The target is a DUF306 domain-containing protein from Comamonadaceae: MAPPSLPSRCMALSFFSRRLASSLLVLLVSACALPSPQQGGLPASGAALVGQEWVANQIAGVSTVLAPVPRLRWASAEQITGSGGCNAFAGRAVVSQGALQVGNLAATGRLCVALPQGGQEDRFFAVLESARTVRLVDGQLVLEDAAGQILARFAKP

The starting design is a 67-residue minibinder: SEELLRRLRAELKKRFSDYQVNVIVMLLRALVQEGLGDPAGEVTIHRRNGQSVTLPGHEVIPIFEGQ

Here is the predicted structure of the unmutated complex.
Amino acid sequence: MAPPSLPSRCMALSFFSRRLASSLLVLLVSACALPSPQQGGLPASGAALVGQEWVANQIAGVSTVLAPVPRLRWASAEQITGSGGCNAFAGRAVVSQGALQVGNLAATGRLCVALPQGGQEDRFFAVLESARTVRLVDGQLVLEDAAGQILARFAKP
Amino acid sequence: SEELLRRLRAELKKRFSDYQVNVIVMLLRALVQEGLGDPAGEVTIHRRNGQSVTLPGHEVIPIFEGQ
């Protein structure tokens, strides 16, 4: 070892060898071996969602979803369609890396007075308009608001 | 009927954007294909951020029959 020269190579290596032997062992364990826990998948676009029908099993925190159960699907990369239970609906639904914006919702104007849904259809439409994130979690479609609160969950039929 | 659908789209485009027309037509088709239209009555499409669209059932149903 040549201690008199400072380019700091010899002294720095000597200090690095004594101190870094323990630190390098810790860093090597931390850097390479641990996969991060996966959060629910974020669809890249609405095209990734086209063709799958989704059946609601939670709406606005309520897991007792009354029949006829609301359903939705992406009909194209930017268009959703489905049923609120009584009425058919369609709207624009733009997805980018899980970010969701729903707009231009329209529905048929049927009165289903015999259905015991207690405003479930209106809550479902409000959920769609409030949604800001879409995730795929354990085979379910999950809609969240801007605060990350779950607004609705859907299963495959 | 392709010609009837073309005429309906043209009339709707006087009032609505191309995207809005596509949504209205899709909902009308779905309603007729499910047998939910009344020829003697009216078919209404409620738009949550706009004016509703109401059409006579006898004018709508023939457009989408035989799809």

Every structure and binding effect described here is computed rather than measured.

The site combines a patch of the target's strands, including Q79, T81 and A88 through R92, with a loop running from N104 to G109 and a helix carrying F125 and E129. Much of this surface is alanine, whose tiny side chain lets a partner come close to the backbone.

The binder lays its second helix across the site, making contact through Y19, V23, M26, L27 and L31. Its first strand and the following loop run alongside the target's loop, where binder residues T44, H46 and R48 form backbone hydrogen bonds with target residues G109, A107 and L105, respectively. Each mutant is built on, and compared with, the best design so far, which we'll call the current lead.

In silico, T44D should leave affinity for the target about where it is. This position in the binder's first strand bonds to target G109 through its backbone, which aspartate does just as threonine did. Elsewhere, binder L31 picks up target A88, binder I45 loses target T108, and binder E34 gains a salt bridge with target R71 while approaching the like-charged E53. These changes may offset one another, and the swap is not kept.

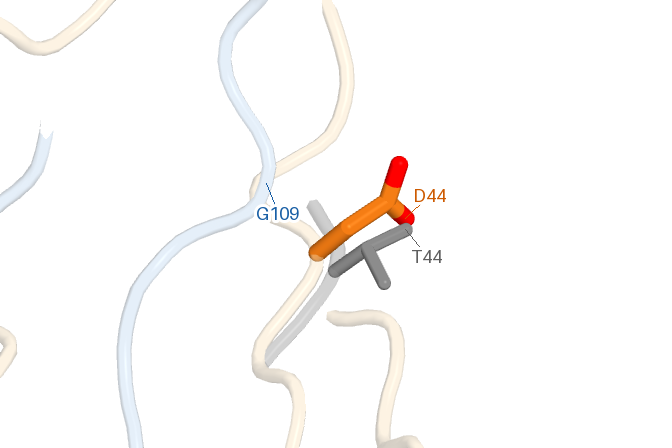
T44D beside target G109, with the old side chain in gray, the new one in orange and the target in blue. These views use one predicted model apiece and draw its polar contacts as dashes; only those that persist from model to model count as bonds in the text.

Given M26E and I45M together, the model would expect diminished binding. In the current lead, M26 on the binder helix rests against target Q79, T81 and A90, while I45 on the strand meets target T108. The mutant cannot be placed reliably on the target, so there are no new contacts to inspect and no way to divide the blame. Both swaps are dropped.

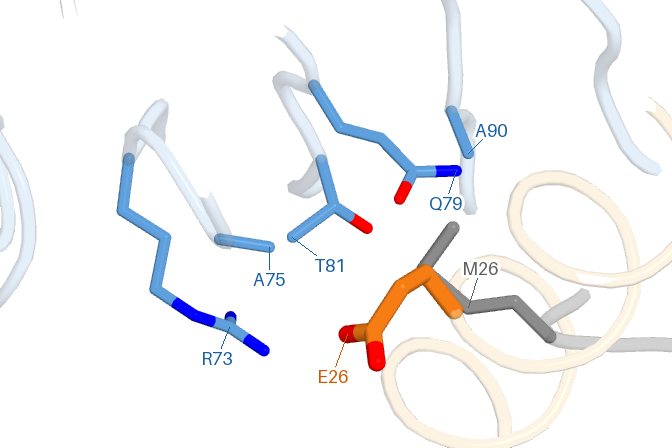
M26E with target residues R73, A75, Q79, T81 and A90.

Let's talk about V23Y. It is predicted to hurt binding. Valine on the binder helix sits against target A90, and with tyrosine no dependable bound arrangement emerges. A large aromatic ring may simply need more room than this spot offers, so valine stays.

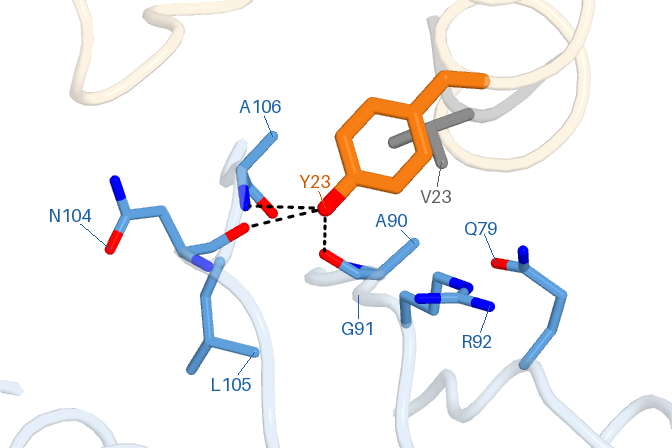
V23Y among target residues including A90, G91, R92 and N104.

With N49E under evaluation, the computed result is about as tight a binder as the current lead. Neither asparagine nor glutamate makes lasting contact with the target from this binder loop, which may be why the added charge matters little. The binder does shift, and its Y19 loses touch with target N104. The swap is set aside.

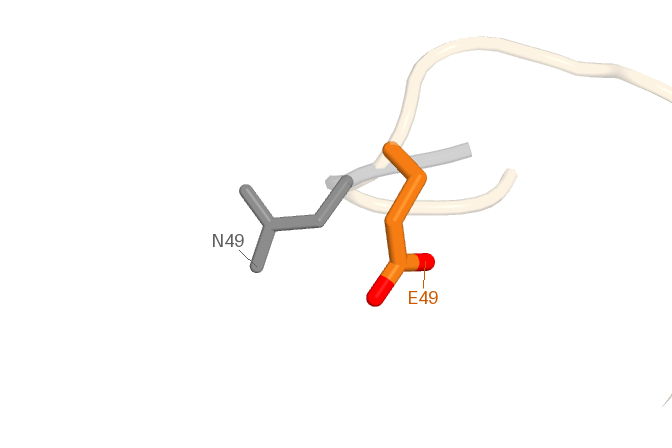
N49E, with the old binder laid onto the new pose and no target residue near enough to draw.

Honestly, the M26Q mutant looks like a step backward for predicted binding. Methionine covers target Q79, T81 and A90, whereas the glutamine version has no trustworthy placement. The side chains are similar in length, so the likely problem is trading a greasy thioether for a polar amide, at least in this version of the helix. The current lead stands.

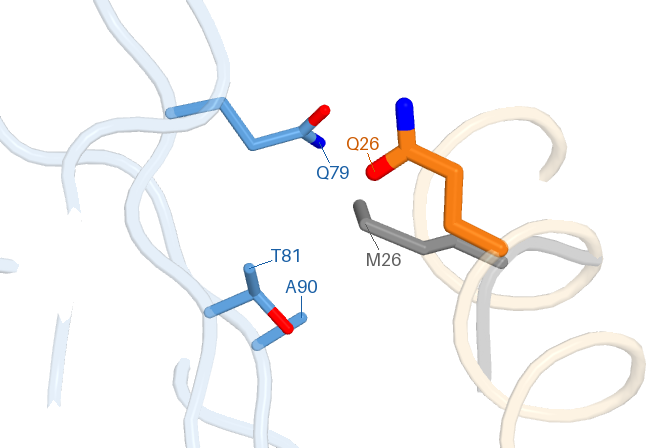
M26Q laid onto the earlier design's pose, with target Q79, T81 and A90.

In silico, H46Y should lower affinity for the target. Histidine on the binder strand pairs its backbone with target A107 and leans on G109. Tyrosine could in principle make the same backbone bond, yet how this mutant docks is left uncertain. Its larger, rigid ring may fit poorly beside the target loop, and the swap is discarded.

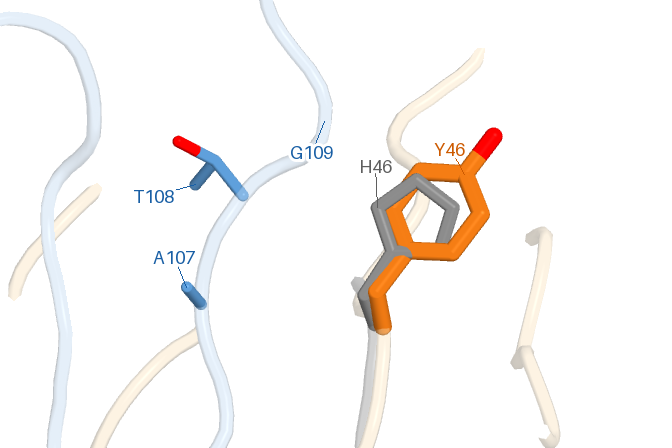
H46Y alongside target A107, T108 and G109.

Given L27F, the model would expect weaker binding. Leucine sits in the middle of the binder helix's contact face, touching target A88, F89, A90, A106 and A107. Phenylalanine is also hydrophobic, but it yields no convincing complex, which suggests that size and shape matter in such a closely surrounded spot. Leucine stays.

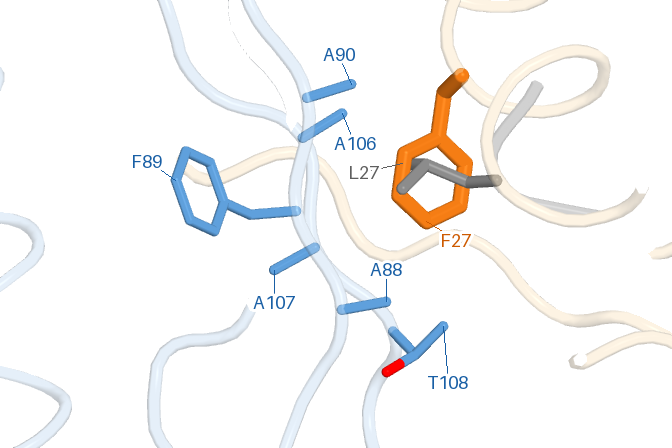
L27F with target A88, F89, A90, A106, A107 and T108.

Let's talk about V23T. It makes little difference to predicted binding. Threonine is close to valine in size, with a hydroxyl replacing a methyl group. Where valine rested on target A90, threonine only grazes N104, and the binder adopts a different pose. The tie therefore doesn't show that the two residues do the same job, and the swap is not kept.

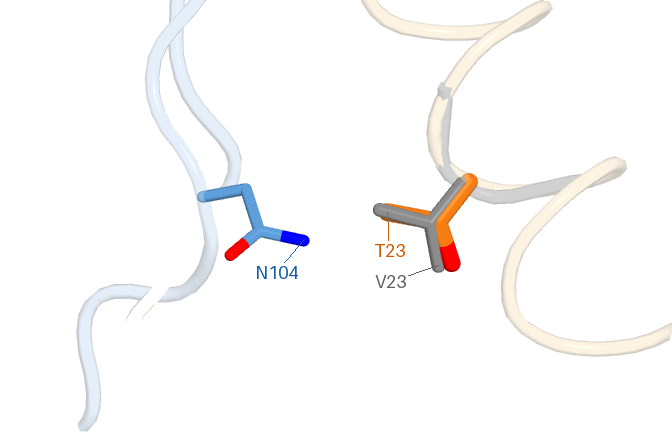
V23T near target N104, with the old binder laid onto the new pose.

When T44H is the swap being evaluated, the prediction is a looser binder than the current lead. Threonine's backbone bonds to target G109, but the histidine mutant has no well-defined position on the target. Aspartate was tolerated here, and a backbone contact alone doesn't explain the difference. Threonine remains.

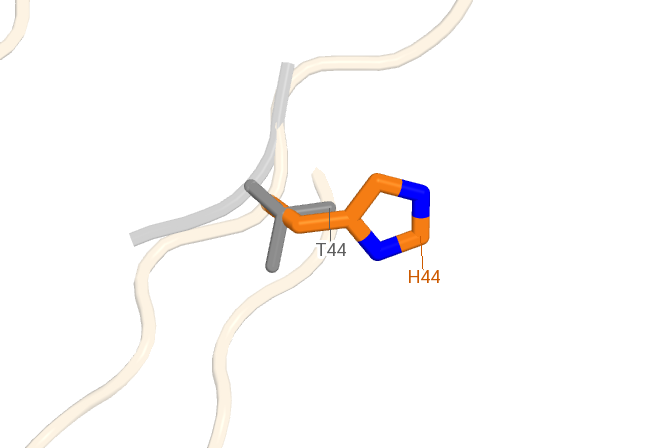
T44H laid onto the earlier design's pose, with no target residue near enough to draw.

Frankly, the R48K mutant looks like a setback in the model. From its binder loop, arginine bonds to the backbone of target L105, lies against L105, F125 and E129, and forms a salt bridge with E129. Lysine keeps the positive charge, yet no reliable complex results. Arginine's longer reach and flat, hydrogen-bonding tip probably matter too, and it stays.

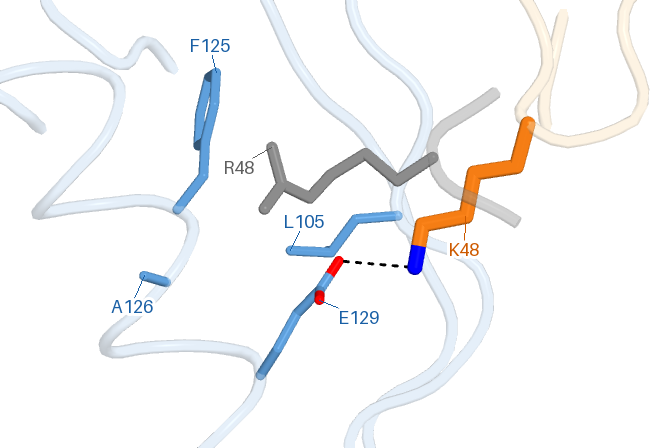
R48K with target L105, F125, A126 and E129.

In silico, R47F should raise affinity for the target by a large margin. Arginine at this binder strand position only brushes target L105 and A106, while phenylalanine settles onto A106. An aromatic face is a good partner for alanine's methyl group, and covering it plausibly turns an underused position into a hydrophobic anchor. This mutant becomes the current lead.

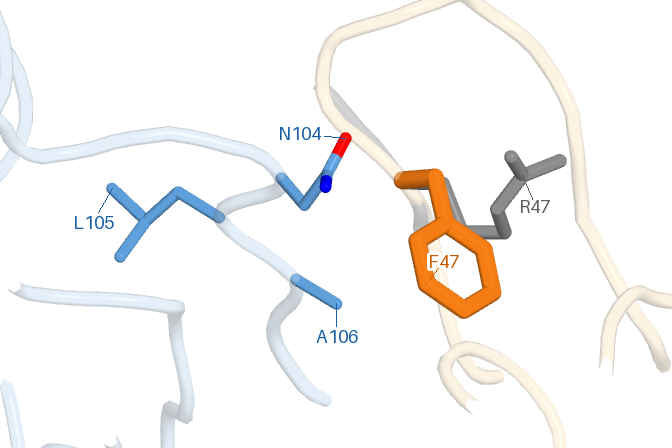
R47F beside target N104, L105 and A106.

Given A30F on top of that, the model would expect improved binding. Alanine on the binder helix has no consistent contact with the target, but phenylalanine reaches T81, G82 and A88, small residues that seem to leave room for a ring. Binder V23 also gains target G91, and binder F47 gains N104. In exchange, binder L27 loses A106, and binder Y19 gives up N104 and its bond to the R92 backbone. The new packing apparently outweighs those losses, and A30F is carried forward.

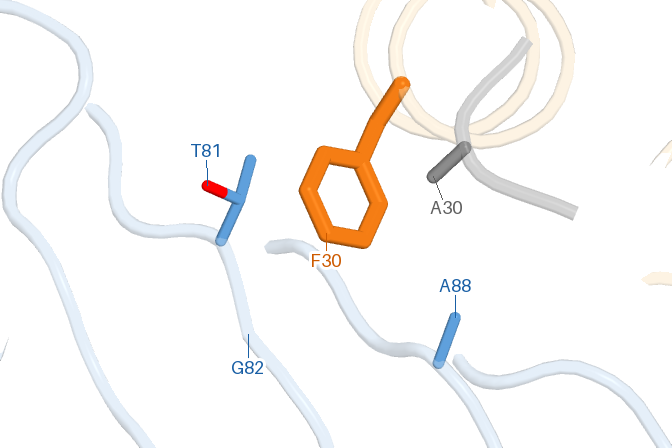
A30F with target T81, G82 and A88.

Let's talk about R48M. It is expected to hurt binding. Methionine preserves the backbone bond to target L105 and still lies against L105 and E129, but it cannot form the salt bridge with E129. Taken with the lysine result, this suggests the position needs both arginine's charge and its geometry. The current lead keeps R48.

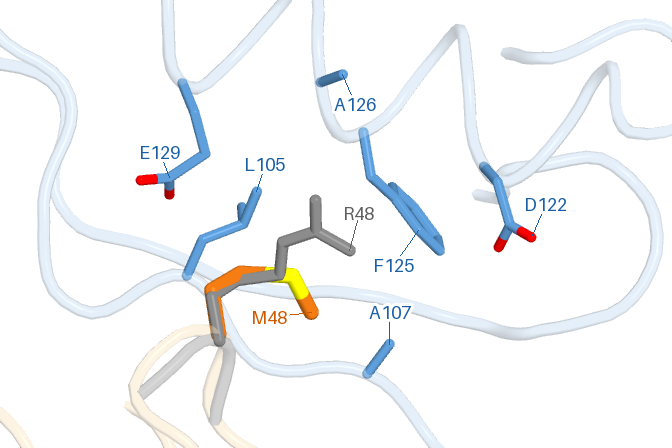
R48M among target residues including L105, F125, A126 and E129.

With Y19Q under evaluation, the computed result is a tighter binder than the current lead. Tyrosine, early in the binder's second helix, leans on target R92 and hydrogen bonds to it. Glutamine bonds to target N104 instead. Amides pair well with each other, and a slimmer, flexible side chain may suit this polar edge of the site. Y19Q joins the current lead.

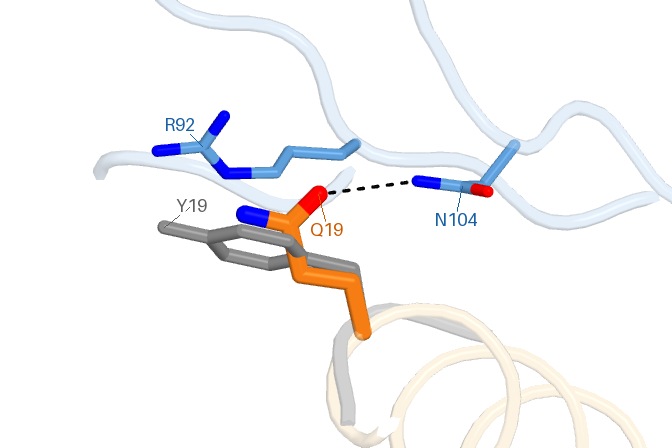
Y19Q with target R92 and N104.

Honestly, the Q19D mutant looks like a wash for predicted binding. The shorter aspartate loses the hydrogen bond to target N104 and only skims R92 and N104. Since that costs so little, the bond may not be the main reason glutamine helped, and removing tyrosine's bulk could matter more. Glutamine stays.

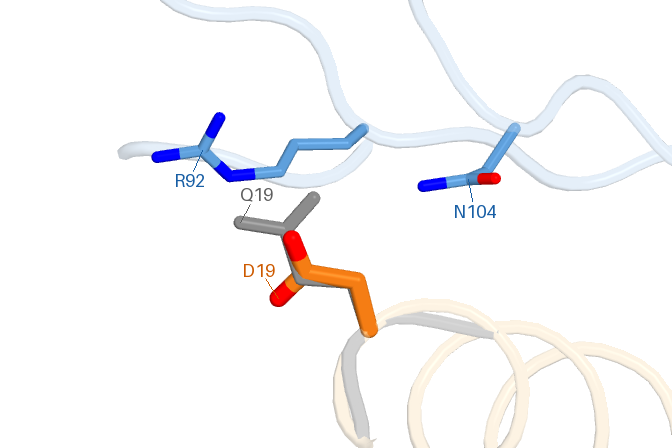
Q19D with target R92 and N104.

In silico, H46R should not appreciably alter affinity. Arginine keeps the same backbone hydrogen bond to target A107 that histidine makes. A flexible side chain may be easier to accommodate here than tyrosine's ring, although tyrosine was tried on an earlier design. The swap is not adopted.

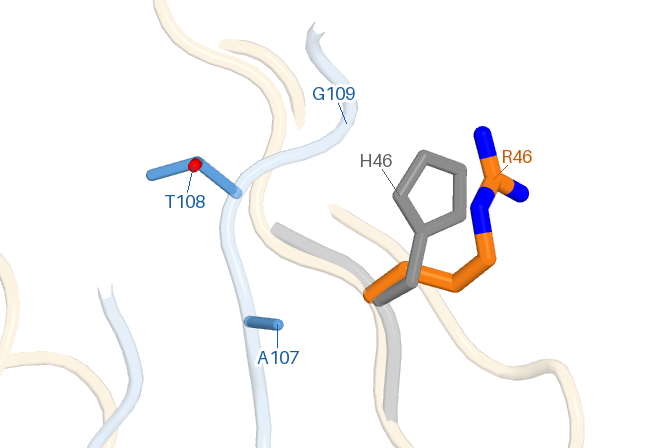
H46R alongside target A107, T108 and G109.

Given M26E and G37L together, the model would expect stronger binding. Methionine on the binder helix touches target Q79 and T81, whereas glutamate keeps only Q79. Position 37, in a binder loop, has no persistent target contact as either glycine or leucine, and elsewhere binder V23 gains target N104.

These contacts don't clearly explain the gain, and neither swap can take the credit alone. Polar residues at 26 fared badly earlier, as M26Q and as M26E paired with I45M. Perhaps methionine matters less now that binder F30 also covers target T81, or perhaps L37 compensates. Both swaps are carried forward.

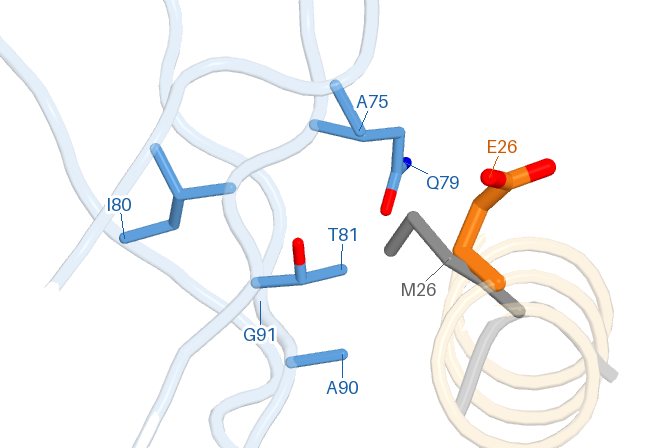
M26E among target residues including Q79, I80, T81 and A90.

Let's talk about L31H. It is predicted to weaken binding. Leucine on the binder helix rests against target T108, while the more polar histidine makes only glancing contact with A88 and T108. Binder L27 regains target A106 and binder E34 forms a salt bridge with target R71, but these apparently don't make up for the lost packing. Leucine stays.

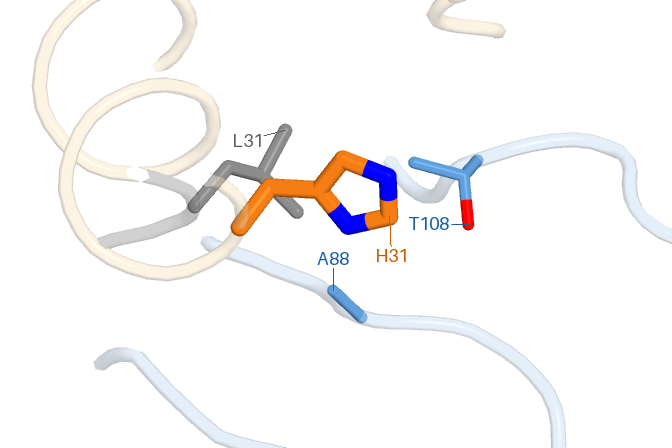
L31H near target A88 and T108.

The best design overall carries Y19Q, M26E, A30F, G37L and R47F. Its interface is modelled with confidence, and it is predicted to bind far better than the start.

Its sequence is: SEELLRRLRAELKKRFSDQQVNVIVELLRFLVQEGLLDPAGEVTIHFRNGQSVTLPGHEVIPIFEGQ

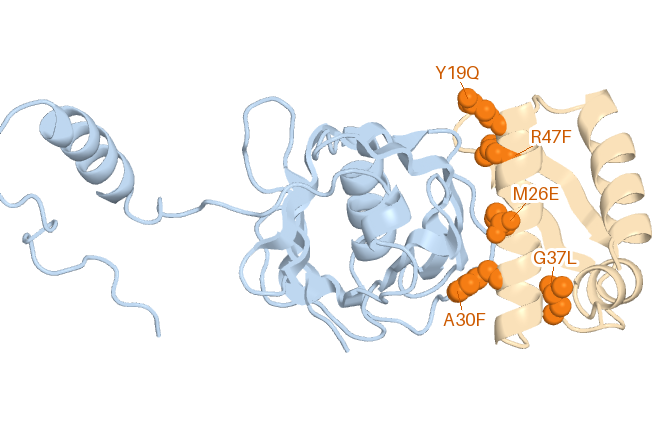
The whole final complex, with the target in pale blue, the binder in pale orange and the side chains that differ from the start as orange spheres.

So what does this target want from a binder? The predictions favor hydrophobic side chains matched in size to its small surface residues. Phenylalanine at binder position 47, covering target A106, brings the largest predicted gain, and another at 30 covers T81, G82 and A88. Valine at 23 and leucines at 27 and 31 complete the packing over target A90, A107 and T108. Rings help where the original residue made little contact, but are disfavored at the already engaged positions 23, 27 and 31.

Along the target loop, the predictions favor backbone pairing from binder positions 46 and 48, with arginine at 48 forming a salt bridge to target E129. Avoid lysine or methionine there, along with histidine at 44 and tyrosine at 46. At binder position 19, a modest polar residue such as glutamine or aspartate is preferred to tyrosine. Position 26 depends on its context, so a glutamate there is best supported alongside the other swaps in the final design.